The target is a type II toxin-antitoxin HigB family toxin from Duganella.

Target sequence: MRLVSLKVLKDFCSRRPDASGSVRQWAQRIDSITPGNFSELRSFFGSVDHISPFTVFNLGGNKFRLIATVHYASGAVFIRWMLTHAEYDKWTRRYLQGKIKK

Starting antibody Fv, each chain numbered sequentially: VH: QVQLQQSGAELARPGASVKLSCKASGYNFTSYYLQWLKQRPGQGLEWIGAISPGNGQAKFTQKFKDKATLTADKSSTTAYMQLSSLASEDSAVYYCARRHSDFGTLQYWGQGTTLTVSS VL: QAVVTQESALTTSPGETVTLTCRSSTGFKDLSGTANWVQEKPDHLFTGLIGGMNKRAPGVPARFSGSLIGDKAALIITGAQTEDEAIYFCALSNNRIHVFGGGTKLTVL

All structures and binding changes here come from a prediction model's assessment of each variant's interface, not from measurement.

## Variant 1: VH 54, VL 93 and 95

The edits are VH glycine 54 to arginine, VL serine 93 to arginine and VL asparagine 95 to glycine. Only Asn95 had steady contacts, hydrogen bonding to target Leu3 and Asp31. Predicted affinity is higher, and this becomes the current lead.

VH Arg54 forms a salt bridge with target Glu40, bonds to the Thr34 backbone and lies against Pro35 and Gly36. VL Arg93 pairs with target Asp31 and touches Gln28. Reaching two acidic residues probably outweighs the bonds lost at VL 95.

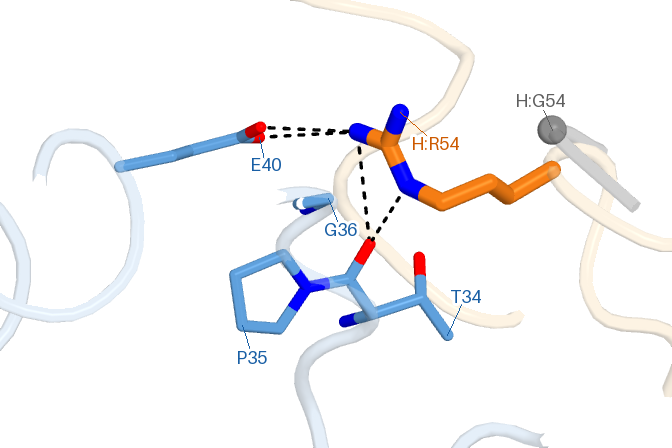
VH glycine 54 to arginine beside target Thr34, Pro35, Gly36 and Glu40, with old side chains gray, new ones orange and target residues blue. Here and below, any dashes link polar atoms that lie close in one sampled model; only those that persist from model to model count as bonds in the text.

## Variant 2: VH 33 and 104, VL 51

This variant takes VH tyrosine 33 to glycine, VH glycine 104 to asparagine and VL glycine 51 to asparagine. Tyr33 contacted target Met1, Asp31, Ser32 and Thr34, while both glycines grazed Gln28. The model rates binding far less likely.

It cannot place the antibody confidently, so new contacts are unreadable. Losing the large ring is a plausible cause, though either asparagine could contribute.

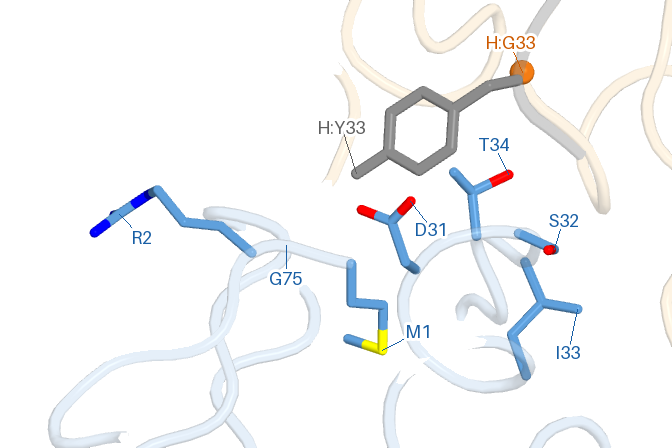
VH tyrosine 33 to glycine, with target Met1, Arg2 and Asp31 to Thr34.

## Variant 3: VH 30 and 101

In VH, threonine 30 goes to leucine and serine 101 to threonine. Thr30 bonded through its backbone to target Thr34; Ser101 brushed Gln28, Arg29, Ser32, Ile33 and Phe44. Predicted affinity is about the same, so the current lead stays.

Leucine keeps the backbone bond. VH Thr101 rests on target Ser32 and Ile33, but one extra methyl apparently adds little.

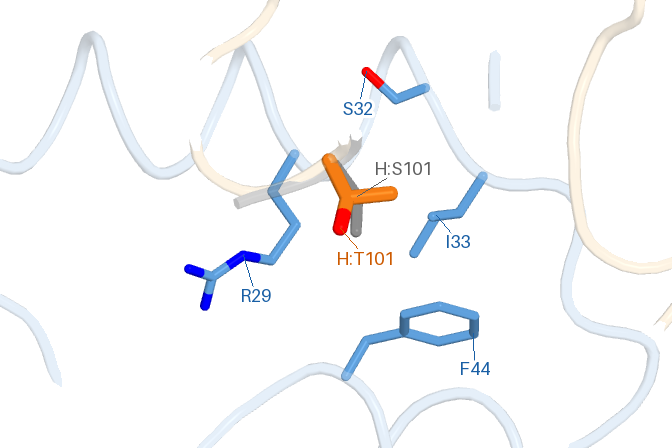
VH serine 101 to threonine, with target Arg29, Ser32, Ile33 and Phe44.

## Variant 4: VH 101, VL 31

Here the edits are VH serine 101 to phenylalanine and VL leucine 31 to isoleucine. The serine made only glancing contacts, and the leucine sat against target Leu9, Val23 and Arg24. By the model, this variant is more likely to bind, and it becomes the current lead.

VH Phe101, in CDR-H3, packs against target Arg29, Ile33, Phe44 and Phe45. VL Ile31 covers target Leu9, Lys10 and Val23. Filling a largely hydrophobic patch with a ring is the likelier explanation, although neither edit is tested alone.

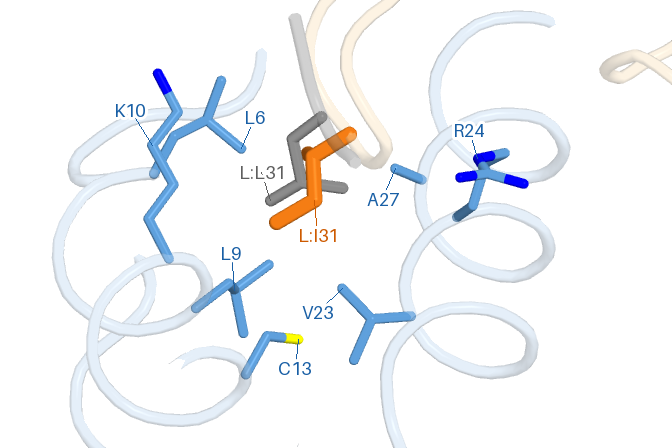
VL leucine 31 to isoleucine, with target Leu9, Lys10, Val23 and their neighbours.

## Variant 5: VH 28 and 32, VL 33

VH asparagine 28 to threonine accompanies VH tyrosine 32 to phenylalanine and VL glycine 33 to serine. Asn28 skimmed target Glu40, Tyr32 packed against Ile33 and Phe44, and Gly33 had no steady partner. Predicted affinity holds level, and the edits are dropped.

VH Phe32 preserves the packing and a backbone bond to target Thr34, suggesting the hydroxyl is dispensable. VH Thr28 makes no steady contact, and VL Ser33 adds a backbone bond to target Arg24.

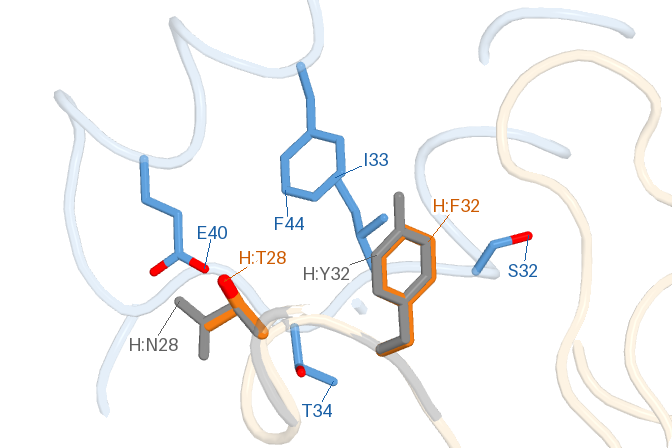
VH tyrosine 32 to phenylalanine and asparagine 28 to threonine, with target Ile33, Thr34, Glu40 and Phe44.

## Variant 6: VH 32 and 57, VL 32

VH tyrosine 32 to phenylalanine returns with VH glutamine 57 to glutamate and VL serine 32 to threonine. The latter two residues only grazed target Ser74 and Lys10, respectively. The model finds binding about as likely, leaving the current lead in place.

VH Glu57 gains a salt bridge to target Arg2, and VL Thr32 meets target Leu6 and Ala27. The contacts do not explain why nothing improves.

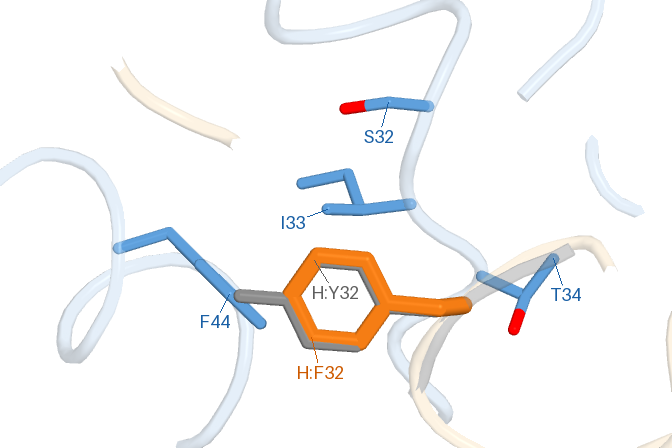
VH tyrosine 32 to phenylalanine, with target Ser32, Ile33, Thr34 and Phe44.

## Variant 7: VH 32, VL 93 and 96

VH tyrosine 32 to phenylalanine now joins VL arginine 93 to lysine and VL arginine 96 to glycine. In the current lead, Arg93 bonds to the target's Gln28 backbone and Arg96 sits near target Arg2. Predicted affinity is essentially unchanged, and nothing carries forward.

VL Lys93 pairs with target Asp31, and VL Gly96 removes a like-charge encounter. VH Tyr33 loses its bond to target Met1, perhaps offsetting these gains.

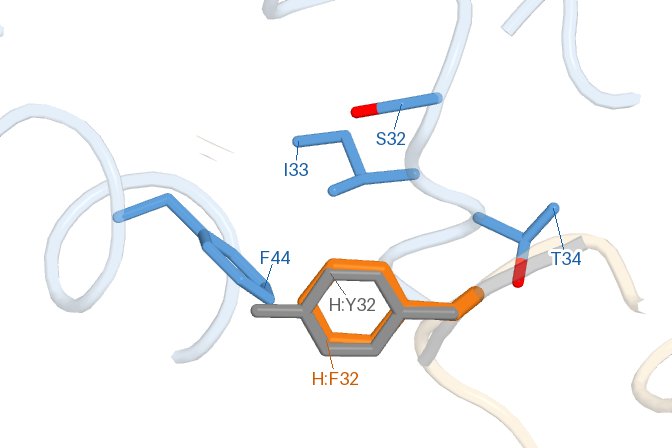
VH tyrosine 32 to phenylalanine beside target Ser32 to Thr34 and Phe44.

## Variant 8: VH 30, 54 and 101

The VH edits are threonine 30 to isoleucine, arginine 54 to lysine and phenylalanine 101 to histidine. These residues held target Thr34, Glu40 and the Phe44 patch, respectively. Predicted affinity falls sharply, and the current lead stands.

Ile30 keeps its backbone bond, but Lys54 loses both the salt bridge and the bond to target Thr34. The smaller, more polar His101 retains only target Phe44. Either loss could explain the drop.

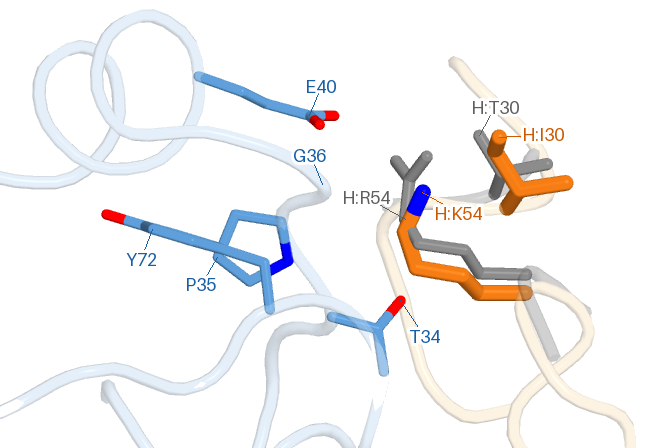
VH arginine 54 to lysine and threonine 30 to isoleucine, with target Thr34 to Gly36, Glu40 and Tyr72.

## Variant 9: VH 33, VL 52

VH tyrosine 33 to asparagine is paired with VL glycine 52 to leucine. The tyrosine spanned target Met1 and Asp31 to Thr34; the glycine's backbone bonded to Gln28. This variant is less likely to bind, by the model, and is set aside.

VH Asn33 reaches only target Asp31 and Ser32, and VH Ser31 and Tyr32 lose backbone bonds to target Thr34. VL Leu52 trades its bond for packing on target Gln25 and Gln28. Weaker anchoring of CDR-H1 may be responsible.

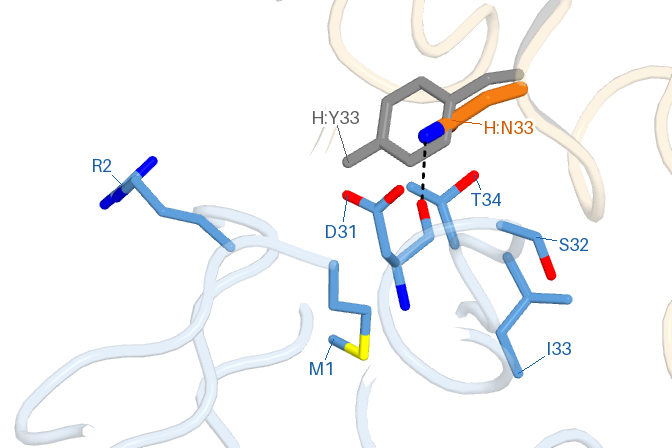
VH tyrosine 33 to asparagine, with target Met1, Arg2 and Asp31 to Thr34.

## Variant 10: VH 102, VL 94

This variant combines VH aspartate 102 to isoleucine with VL asparagine 94 to serine. Asp102 formed a salt bridge with target Arg29; Asn94 had no steady contact. Predicted affinity barely moves, and neither edit is kept.

VH Ile102 bonds to target Arg29 through its backbone, while VH Lys59 picks up target Asp31. The original salt bridge seems replaceable.

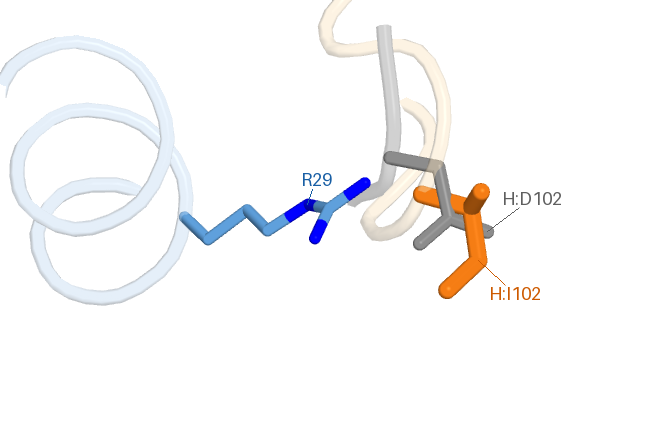
VH aspartate 102 to isoleucine beside target Arg29.

## Variant 11: VH 33, VL 34

The edits are VH tyrosine 33 to tryptophan and VL threonine 34 to asparagine. Tyr33 bonded to the target's Met1 backbone, and the threonine leaned on Arg24. Predicted affinity is lower, so the current lead remains.

VH Trp33 keeps target Ser32 and Thr34 but loses Met1, Asp31 and Ile33. VL Asn34 hydrogen bonds to target Arg24. Tyrosine's shape and hydroxyl appear to matter beyond aromatic bulk.

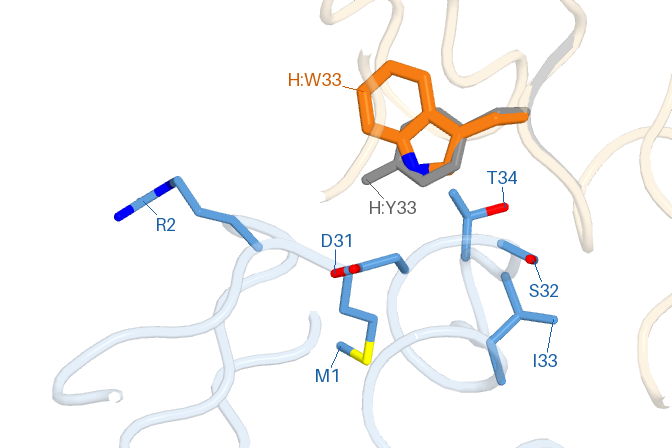
VH tyrosine 33 to tryptophan, with target Met1, Arg2 and Asp31 to Thr34.

## Variant 12: VH 33 and 101, VL 32

VH tyrosine 33 to leucine comes with VH phenylalanine 101 to glutamine and VL serine 32 to tyrosine. The two rings flanked target Ile33, while the serine brushed Lys10. Binding is much less likely by the model, and the edits are discarded.

VH Leu33 holds only target Thr34, and VH Gln101 merely skims the hydrophobic patch. VL Tyr32 gains target Leu3, Leu6 and Asp31, apparently too little to replace both rings.

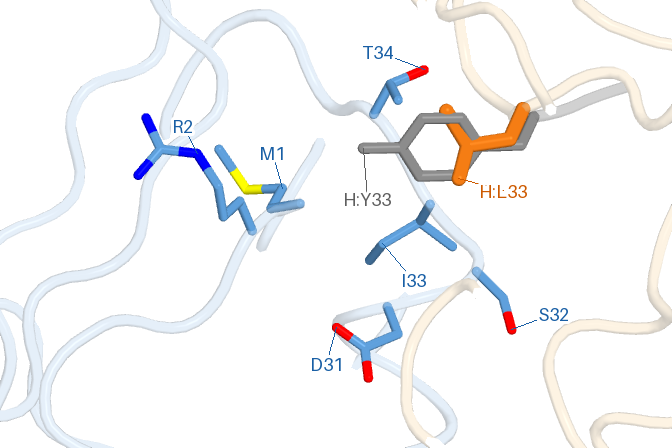
VH tyrosine 33 to leucine, with target Met1, Arg2 and Asp31 to Thr34.

## Variant 13: VH 102, VL 32 and 51

This variant takes VH aspartate 102 to glutamate, VL serine 32 to glutamate and VL glycine 51 to glutamine. Asp102 paired with target Arg29, and the others grazed Lys10 and Gln28. With predicted affinity about equal, the current lead is retained.

VH Glu102 keeps the salt bridge, VL Glu32 adds one to target Lys10, and VL Gln51 remains marginal. The cost of desolvating the new charge may cancel its benefit.

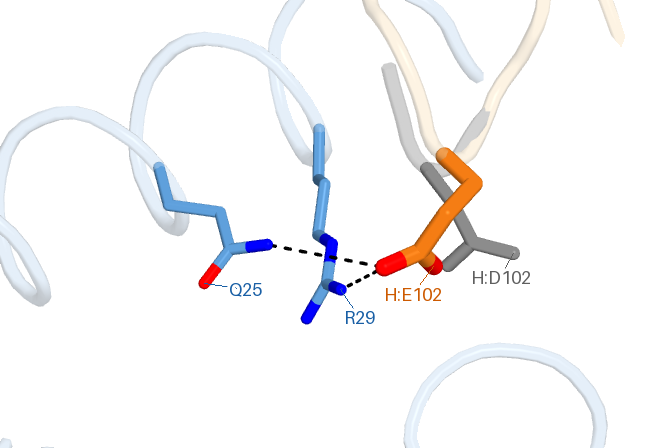
VH aspartate 102 to glutamate, with target Gln25 and Arg29.

## Variant 14: VH 33 and 99, VL 52

The edits are VH tyrosine 33 to alanine, VH arginine 99 to lysine and VL glycine 52 to lysine. Tyr33 covered target Met1 and Asp31 to Thr34, Arg99 brushed Ser32, and Gly52 bonded to Gln28. Predicted affinity is far lower, and none is adopted.

VH Ala33 scarcely reaches target Thr34, while VH Lys99 rests on target Ser32. VL Lys52 loses the backbone bond and brings positive charge near target Arg29. Lost packing and repulsion probably both contribute.

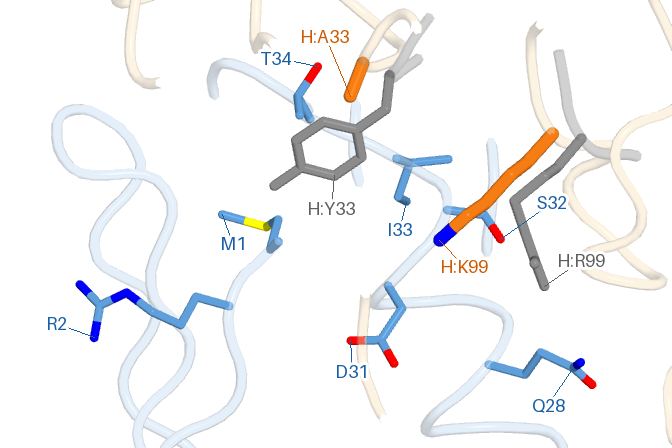
VH tyrosine 33 to alanine and arginine 99 to lysine, with target Met1, Arg2, Gln28 and Asp31 to Thr34.

## Variant 15: VL 30 and 34

In VL, aspartate 30 goes to phenylalanine and threonine 34 to glutamate. Asp30 bonded to target Ser20 and Arg24, and the threonine touched Arg24. The model sees no clear change in binding, so the current lead continues.

VL Phe30 packs against target Cys13, Ser20, Val23 and Arg24, and VL Glu34 forms a salt bridge with that arginine. These gains may simply balance the lost hydrogen bonds.

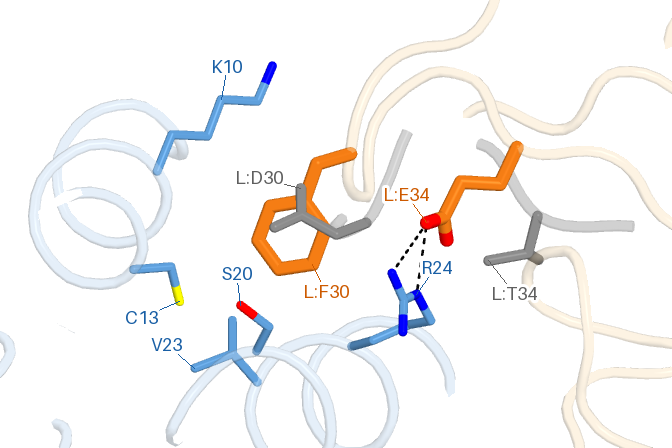
VL aspartate 30 to phenylalanine and threonine 34 to glutamate, with target Lys10, Cys13, Ser20, Val23 and Arg24.

## Variant 16: VH 32, VL 34

VH tyrosine 32 to phenylalanine is combined with VL threonine 34 to serine. The tyrosine lay on target Ile33 and Phe44, the threonine on Arg24. Predicted affinity is similar, and the current lead is unchanged.

VH Phe32 again keeps its contacts. VL Ser34 lets go of target Arg24, but the VL Lys29 and Gly33 backbones bond to it, possibly compensating.

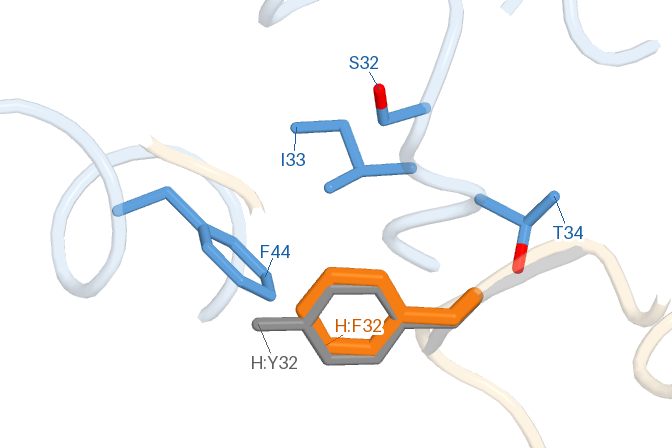
VH tyrosine 32 to phenylalanine next to target Ser32, Ile33, Thr34 and Phe44.

## What the predictions favor

The best design is variant 4, which includes variant 1's edits. Its modelled interface is confident, and its predicted affinity is far higher than the starting antibody's.

Final sequence: VH: QVQLQQSGAELARPGASVKLSCKASGYNFTSYYLQWLKQRPGQGLEWIGAISPRNGQAKFTQKFKDKATLTADKSSTTAYMQLSSLASEDSAVYYCARRHFDFGTLQYWGQGTTLTVSS VL: QAVVTQESALTTSPGETVTLTCRSSTGFKDISGTANWVQEKPDHLFTGLIGGMNKRAPGVPARFSGSLIGDKAALIITGAQTEDEAIYFCALRNGRIHVFGGGTKLTVL

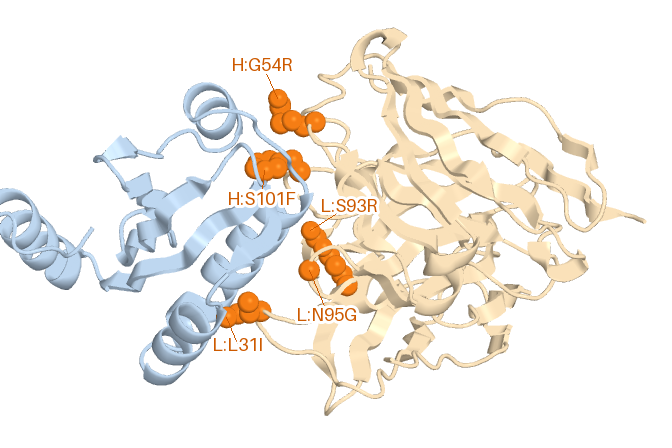
The final complex, target pale blue and antibody pale orange, with side chains that differ from the start as orange spheres.

The predictions favor a firm hold on the target's Asp31 to Gly36 stretch and neighbouring hydrophobic patch. That means tyrosine at VH 33, tyrosine or phenylalanine at VH 32, phenylalanine at VH 101 against target Ile33, Phe44 and Phe45, and arginine at VH 54 reaching target Glu40. VL contributes an aliphatic residue at 31 against target Leu9 and Val23, and a basic one at 93 near target Gln28 and Asp31.

Avoid replacing VH Tyr33, putting polar residues in place of VH Phe101, swapping VH Arg54 for lysine, or enlarging VL Gly52. Every variant with such an edit has lower predicted affinity, though each also carries other edits. VH 30 and 102 and VL 30 and 34 appear more tolerant, and extra salt bridges to target Arg2, Lys10 or Arg24 bring no predicted gain in the combinations tried.